# Reading a Binder Interface on Exosporium Protein C, One Swap at a Time

The surface covered here is a patch of exposed strands and neighbouring loops on exosporium protein C, a protein from Bacillales. It mixes three kinds of ground: charged side chains, greasy ones, and small residues that leave the backbone within reach. The binder is an antibody Fv, with two chains, VH and VL.

Everything below, structures and outcomes alike, is a structure prediction model's opinion of the interface, not a laboratory measurement.

Target sequence, MAIPFGVGTETTVLTLPVVTTQNLQPVKLDGFVQIQAVIPLGLLSYEYGVNLRIRRNGNLLLTETLRQGNSITLTLSFTQVSSIPISLVDNNSLLGTNTYTVTVEFFARSGAGVTITAQSRAINALTI
Starting binder, VH: EVQLVESGGGLIQPGGSLRLSCAASGLTVSEYFMHWVRQAPGKGLEWVSVLYWTGNADYADSVKGRFTISRNNSKNTLYLQMNSLRAEDTAIYYCARSQGEGFDSWGQGTLVTVSS VL: DIQMTQSPSSVSASVGDRVTITCRASQGIKKELAWYQQKPGKAPQLLIYAASNLQSGVPPRFSGSGSGTDFTLTITSLQPEDFASYYCQQYLDLSSITFGGGTKVEIK

Co-folded model of the target and the binder:
Amino acid sequence: MAIPFGVGTETTVLTLPVVTTQNLQPVKLDGFVQIQAVIPLGLLSYEYGVNLRIRRNGNLLLTETLRQGNSITLTLSFTQVSSIPISLVDNNSLLGTNTYTVTVEFFARSGAGVTITAQSRAINALTI
Amino acid sequence: EVQLVESGGGLIQPGGSLRLSCAASGLTVSEYFMHWVRQAPGKGLEWVSVLYWTGNADYADSVKGRFTISRNNSKNTLYLQMNSLRAEDTAIYYCARSQGEGFDSWGQGTLVTVSS
Amino acid sequence: DIQMTQSPSSVSASVGDRVTITCRASQGIKKELAWYQQKPGKAPQLLIYAASNLQSGVPPRFSGSGSGTDFTLTITSLQPEDFASYYCQQYLDLSSITFGGGTKVEIK
Repeated sequence: MAIPFGVGTETTVLTLPVVTTQNLQPVKLDGFVQIQAVIPLGLLSYEYGVNLRIRRNGNLLLTETLRQGNSITLTLSFTQVSSIPISLVDNNSLLGTNTYTVTVEFFARSGAGVTITAQSRAINALTI
Repeated sequence: EVQLVESGGGLIQPGGSLRLSCAASGLTVSEYFMHWVRQAPGKGLEWVSVLYWTGNADYADSVKGRFTISRNNSKNTLYLQMNSLRAEDTAIYYCARSQGEGFDSWGQGTLVTVSS
Repeated sequence: DIQMTQSPSSVSASVGDRVTITCRASQGIKKELAWYQQKPGKAPQLLIYAASNLQSGVPPRFSGSGSGTDFTLTITSLQPEDFASYYCQQYLDLSSITFGGGTKVEIK
């Protein structure tokens, strides 16, 4: 799943509806999002930044930031893969359906040839 | 309120050295790509250098080997060390920030004059 | 290096006029182009990034278009505060940024 570059541009990569039977019922969220960066031939150094955000019904619960970079000398195009874990407890759920979303923002890059995709990804919930 | 304030400009003879500073407030310099851009009197803009988050740097060919960009994170300050100065280095020097697109914050500049 | 050819070098215009400034890249730069306004004795200010996106706080009379090699900045109704110099900038790769030569917009 391609993630377009842009500050403030969030791409939804996971959606999970969770039904609770009482207000403020705790919800444990676990999962991951695998981020693939493709670094083009000809860059001497590369840098990029990705934010992963988790929301309940649009309300922000967590931001995780991945910043990556290095110097490249006389290299071919290559791929860098990172796994961003998800682990949190939401104590503010509402009675009924709570929709959790995971978004990715590709907010910084050293050149337009750097591309980001969301690869394998999963999220699950346990109501407590 | 982002502010970038350059200092350290002045008159210097050819072959001399000078260090410019860019003090930042309202942003953390290590969280952005930081640039130096210069403008000779009455001329256009010329990009000079970038410092990446990692501390890696790139330079315009015209200054490569003579100029060094760096930062001090505890002082939240960007630097440009300029060695072997030439008359053609005479310009107003601006610091600016980006995240891989246009430069959305600029300082007011500091003048460097290189003449005999 | 990617050369940016900006035209015209100057334009005389009246308040209310439509002004168009062009920028040509020596090779394809996708949409990795910014436009700046610079008033005398001041630092440049970002107007447009990614060829067509208005920077926050920029009046809607400014617009940008283009991709690849040919780009345009348009001011649809020139105001007194718009008399300034304008620069395009390519940022395809941050290791090799270049600016256009500039366009001075003057009172007719």

Numbering runs sequentially along each chain. On the target, the charged residues are E47, R67 and R109, the greasy ones include F5, V7, F107 and A108, and the small ones include S45, S110 and A112. Each variant is made from the incumbent, the best design so far. Pause at each question and guess before reading on.

## VH F33S

VH F33, in CDR-H1, sits against the target's E47, A108, R109 and S110. What happens if this large aromatic ring becomes a small, polar serine?

Result: the variant is far less likely to bind, by the model, and the start remains the incumbent. F33 touches four target residues, while for S33 the model settles on no trustworthy placement, so there are no new contacts to read. A likely reason is size: serine is too small to fill the space the ring occupied.

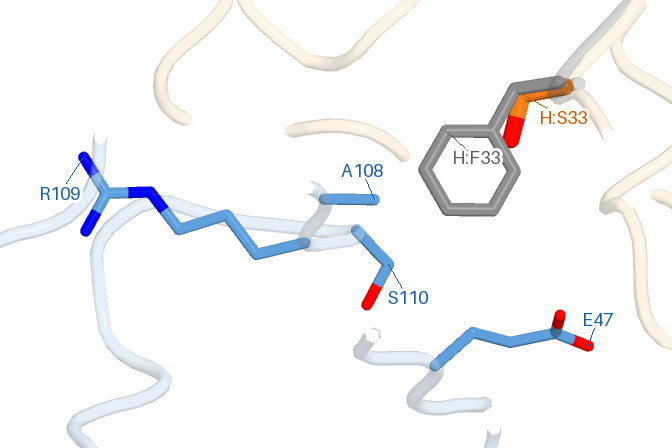
VH F33S laid onto the earlier pose, with the old side chain in gray, the new one in orange and the target's E47, A108, R109 and S110 in blue. Here and below, any dashes link polar atoms that lie close in one sampled model; the text goes by what most predictions agree on, which may be fewer bonds.

## VH W53H and D58E

Two CDR-H2 swaps come together. Can histidine stand in for the broad tryptophan at VH 53, while D58, close to the target's L44, gains a slightly longer acidic side chain?

Result: this pair underperforms in silico, and the incumbent stays. W53 packs against the target's Y48, G49, R67, F107 and A108, and its backbone hydrogen-bonds to E47. H53 keeps that backbone bond and adds another hydrogen bond to E47, but its packing shrinks to E47 and R67. E58 gains a hydrogen bond to S45. The lost greasy contact may outweigh the new polar ones, though the two swaps can't be separated.

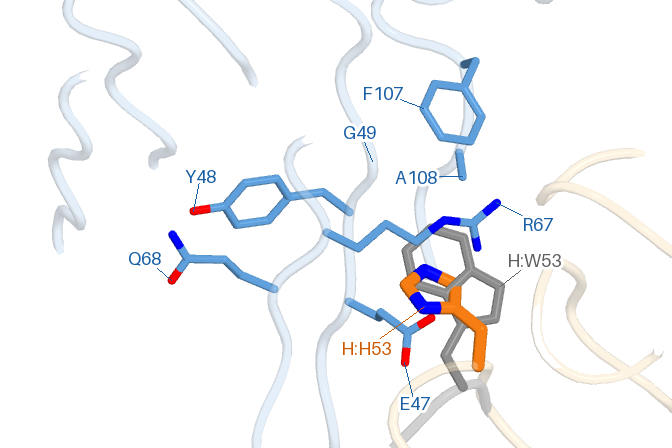
VH W53H beside the target's E47, Y48, G49, R67, F107 and A108.

## VH W53F and T54S

The same tryptophan now becomes phenylalanine, smaller but still aromatic, and its neighbour T54 loses a methyl group to become serine. Does the trimmed pair hold its ground?

Result: by the model, this variant is more likely to bind, and it becomes the incumbent. F53 keeps the backbone hydrogen bond to the target's E47 and still packs on R67 and A108, while giving up Y48, G49 and F107. S54 keeps both of T54's hydrogen bonds to E47 but not its packing on E47 and G69. Fewer contacts with a better outcome is something the contact list doesn't explain, and the credit belongs to the pair.

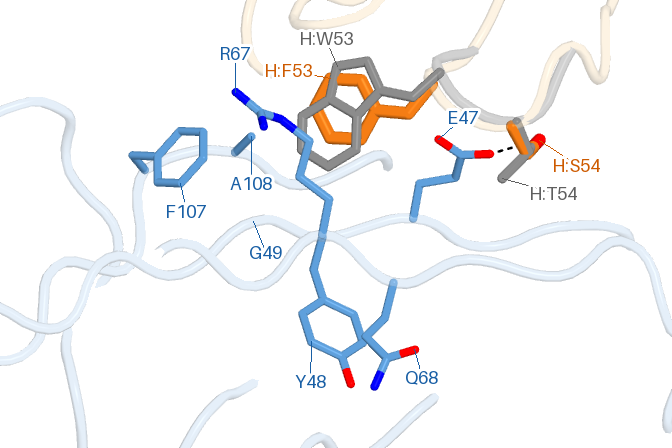
VH W53F and T54S beside the target's E47, G49, R67, F107 and A108.

## VH E101Q

VH E101, in CDR-H3, rests against the target's F5. What changes if its negative charge is removed and its size is nearly kept?

Result: Q101 outperforms the incumbent in silico and takes its place. The listed contact is the same before and after, packing on F5. With this single swap the credit is clear, and the probable reason is charge: a neutral side chain should sit more comfortably than a charged one against a greasy ring.

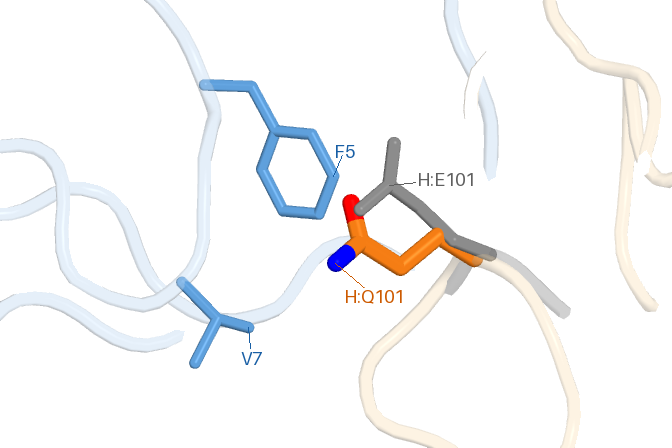
VH E101Q beside the target's F5 and V7.

## VH F33Y and VL E32M

VH F33 returns, this time gaining only a hydroxyl group. Alongside it, VL E32 in CDR-L1, which forms a salt bridge with the target's R109 and packs on A112, becomes uncharged methionine. How does the pair fare?

Result: the incumbent keeps its place, as the model rates this pair far less likely to bind. Neither new residue has a confidently placed contact, so the model offers no detail on what replaces the old ones. Losing the charge opposite R109 is a plausible cost, but the hydroxyl could matter too, and this variant can't divide the blame.

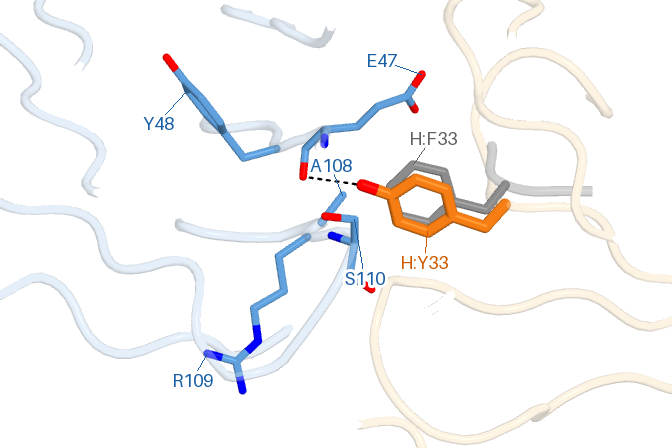
VH F33Y beside the target's E47, Y48, A108, R109 and S110.

## VH N56S and Q99M

In the incumbent, VH N56 (CDR-H2) packs on the target's S71. VH Q99 (CDR-H3) packs on V7, F107 and A108 and pairs backbone to backbone with R109. What if the first shrinks to serine and the second becomes greasy methionine?

Result: less likely to bind, by the model, so the incumbent stands. M99 reproduces every contact of Q99. S56 loses S71 and only grazes S45. The visible loss is therefore at position 56, where serine is probably too short to reach, but a hidden cost at 99 can't be excluded.

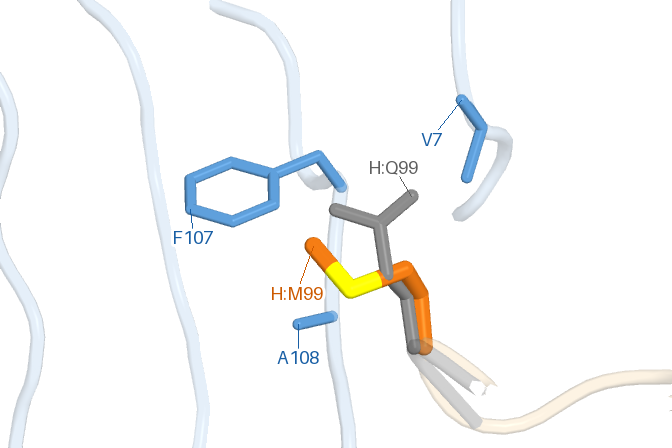
VH Q99M beside the target's V7, F107 and A108.

## VL L92Y

VL L92, in CDR-L3, pairs backbone to backbone with the target's A112. Would a larger, aromatic tyrosine there make more of this spot?

Result: the swap underperforms in silico and isn't carried forward. Y92 keeps the backbone pairing and adds packing on A112, yet VH F33 loses its packing on S110. One reading is that the bulkier side chain slightly disturbs the fit elsewhere, so a local gain doesn't pay for itself.

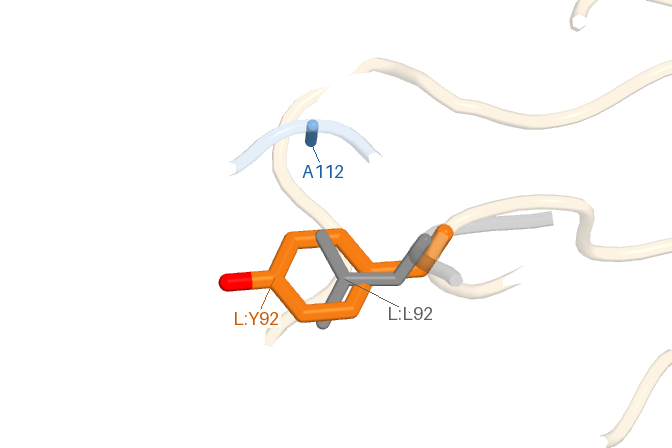
VL L92Y beside the target's A112.

## VH S54N and G100K

VH S54 hydrogen-bonds to the target's E47 through both its backbone and its side chain. VH G100, in CDR-H3, lies near F5 and R109. What do a larger amide at 54 and a long, positive lysine at 100 do together?

Result: the model puts this variant far behind the incumbent, which stays. N54 keeps the backbone bond to E47, but its side chain now bonds to the backbone of G69. K100 packs on V7. Meanwhile Q99 loses F107, A108 and its backbone pairing with R109. Lysine's size and charge beside Q99 may be what upsets CDR-H3, though N54 shares the variant.

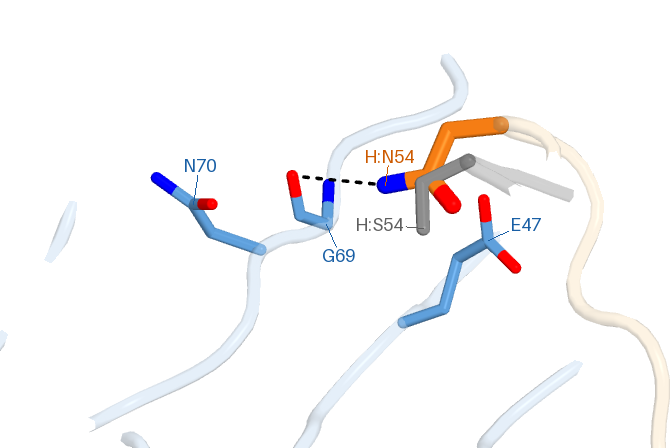
VH S54N beside the target's E47, G69 and N70.

## VH F53Q

Position 53 again, now alone: does it need a greasy ring, or will a polar glutamine of moderate size do?

Result: far less likely to bind, by the model, and F53 remains in the incumbent. Q53 retains the backbone hydrogen bond to the target's E47 and the packing on R67, but loses A108; VH F33 also lets go of S110. The backbone bond survives, so it isn't enough by itself. Glutamine's polarity is probably a poor match for the greasy side of this site.

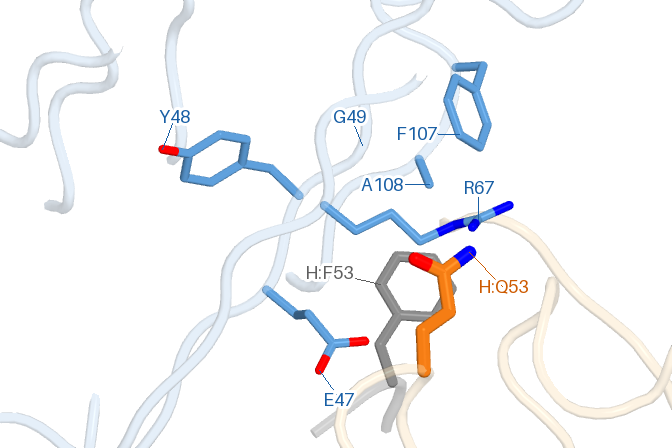
VH F53Q beside the target's E47, Y48, G49, R67, F107 and A108.

## VL E32M

Here the light-chain swap seen earlier stands by itself. How much rides on the charge of VL E32?

Result: this variant falls far short of the incumbent in silico. M32 still packs on the target's A112, and VH F53 even gains packing on E47, but the salt bridge with R109 is gone. The likely reason is charge, since methionine offers R109 nothing to pair with.

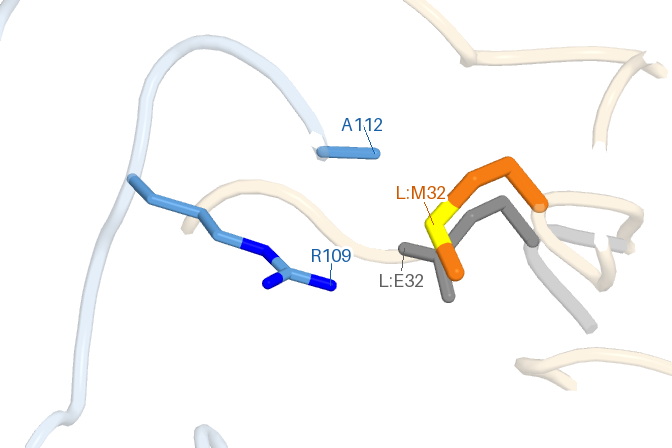
VL E32M beside the target's R109 and A112.

## VH Y52I and F53M

Two neighbouring aromatics in CDR-H2 become flexible or branched greasy residues. VH Y52 packs on the target's S45, E47 and S110. Is greasiness enough without the rings?

Result: the incumbent holds, with the pair far less likely to bind, by the model. I52 keeps only E47. M53 keeps its backbone bond to E47 and its packing on R67, and adds packing on E47, but loses A108. The smaller reach of isoleucine is a reasonable suspect, though the swaps aren't isolated.

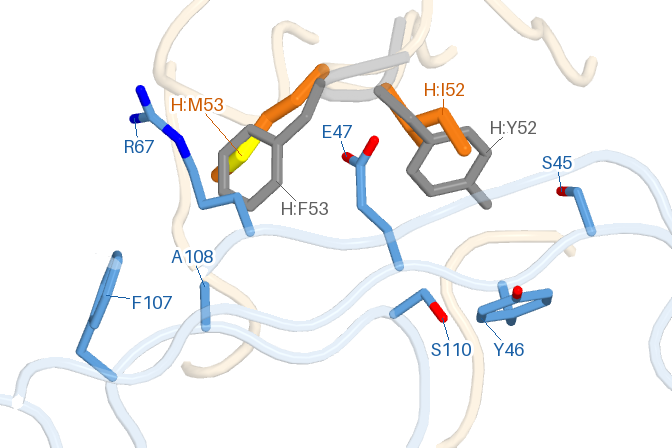
VH Y52I and F53M beside the target's S45, E47, R67, A108 and S110.

## VH F53V and VL E32D

Valine is greasy but small; aspartate keeps the negative charge on a shorter side chain. Can VH 53 and VL 32 both be trimmed this way?

Result: the trimmed pair underperforms by a wide margin in silico, leaving the incumbent unchanged. Neither V53 nor D32 gets a placement the model trusts, so what becomes of the contacts with the target's R67, A108, R109 and A112 is unknown. Shortened side chains are the common thread, but either swap could be responsible.

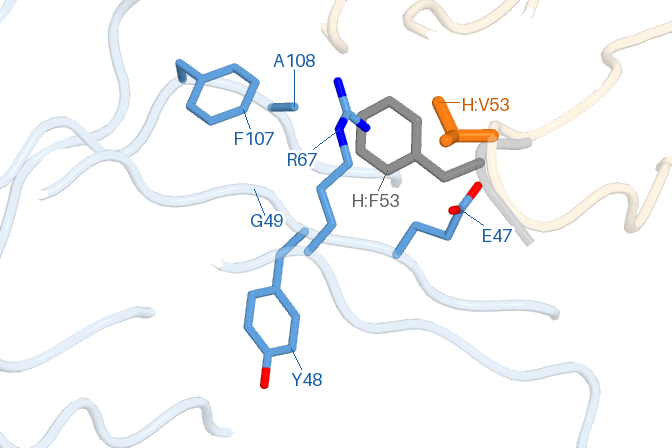
VH F53V beside the target's E47, Y48, G49, R67, F107 and A108.

## VH F33W and F53W

Now both phenylalanines grow into tryptophans. Does more aromatic surface help?

Result: it doesn't, as the model finds this variant less likely to bind than the incumbent. W33 keeps F33's contacts and adds a hydrogen bond to the target's E47, while W53 also reaches E47, Y48 and G49. Q101 gains a hydrogen bond to the backbone of V7. Yet Y52 loses S110, and Q99 loses A108 and its backbone pairing with R109. The added bulk may push neighbouring loops out of place.

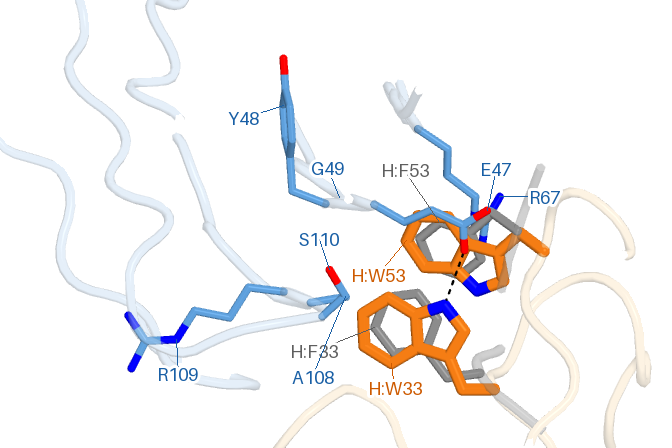
VH F33W and F53W beside the target's E47, Y48, G49, R67, A108, R109 and S110.

## VL K30E

VL K30, in CDR-L1, lies at the edge of the interface near the target's A112. Does reversing its charge matter?

Result: about as likely to bind as the incumbent, by the model, so the incumbent is kept. Both K30 and E30 only brush A112. With so little contact, the side chain's charge probably has little to act on.

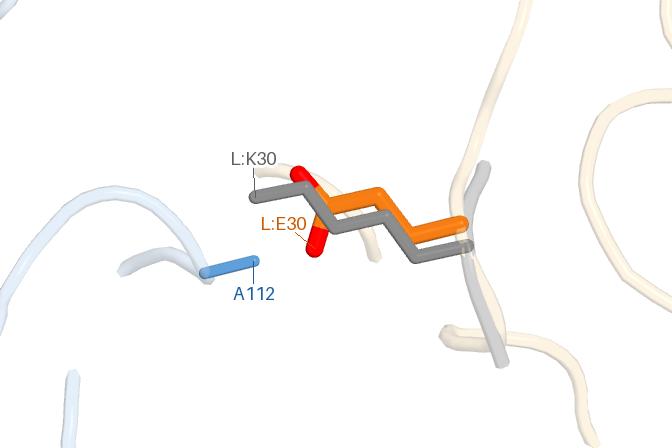
VL K30E beside the target's A112.

## VH Q99W and VL E32F

A large aromatic enters CDR-H3 at VH 99, and another replaces the acid at VL 32. What does the pair do?

Result: in silico, the variant lands far below the incumbent, which stays. W99 keeps the target's V7, F107 and the backbone pairing with R109, but loses A108. F32 packs on R109 and A112 without a salt bridge. Contact with R109 thus remains while the charge pairing doesn't, a probable cost, though W99 may add its own.

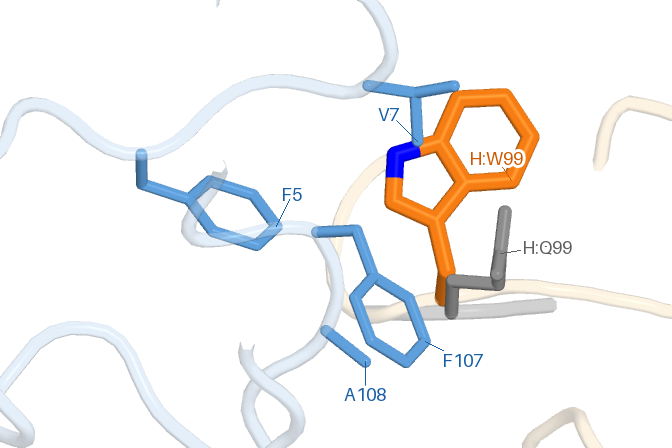
VH Q99W beside the target's F5, V7, F107 and A108.

## VH N56R and Q99L

Position 56 now receives a long, positive arginine, and position 99 a compact, greasy leucine. Where does this pair land?

Result: more likely to bind, by the model, and the variant becomes the incumbent. R56 trades N56's packing on S71 for a salt bridge with the target's E47, plus a hydrogen bond to and packing on S45. L99 keeps all of Q99's contacts. Opposite charges meeting at E47 offer the clearest reason, but leucine may contribute among its greasy neighbours.

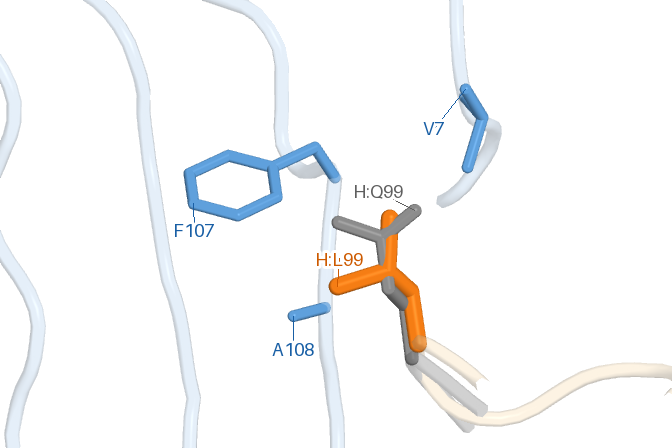
VH Q99L beside the target's V7, F107 and A108.

## The design that results

The last incumbent is the overall best, and is predicted far more likely to bind than the start. It carries W53F, T54S, N56R, Q99L and E101Q, all in VH.

Final binder, VH: EVQLVESGGGLIQPGGSLRLSCAASGLTVSEYFMHWVRQAPGKGLEWVSVLYFSGRADYADSVKGRFTISRNNSKNTLYLQMNSLRAEDTAIYYCARSLGQGFDSWGQGTLVTVSS VL: DIQMTQSPSSVSASVGDRVTITCRASQGIKKELAWYQQKPGKAPQLLIYAASNLQSGVPPRFSGSGSGTDFTLTITSLQPEDFASYYCQQYLDLSSITFGGGTKVEIK

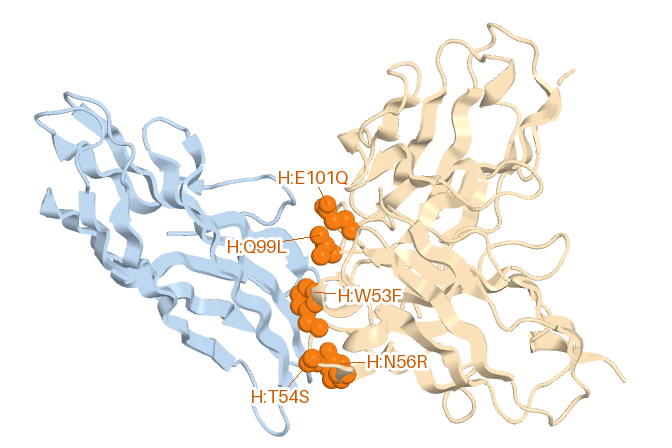
The whole final complex, with the target pale blue, the binder pale orange and the side chains that differ from the start as orange spheres.

## What this target wants from a binder

The predictions favor a phenylalanine at VH 33, against E47, A108, R109 and S110. Serine fails there alone; tyrosine and tryptophan fail only in company, so their own costs are less certain. They also favor phenylalanine at VH 53. Glutamine alone is far worse, and no other residue tried there does better, though most came with a second swap.

Keep an acid at VL 32 for the target's R109. Methionine alone is heavily penalized, and shortening to aspartate is unproven because it was paired. Opposite E47, a serine at VH 54 and an arginine at VH 56 look favorable, each within a winning pair.

In CDR-H3, prefer a neutral side chain at VH 101 beside F5, and a modest greasy one at VH 99 near V7, F107 and A108, with the doubt that leucine was never tested alone. Leave VL 92 as leucine, and expect little from VL 30.

Above all, avoid adding bulk just to gain contacts: here, several variants with new contacts are still predicted to bind less well.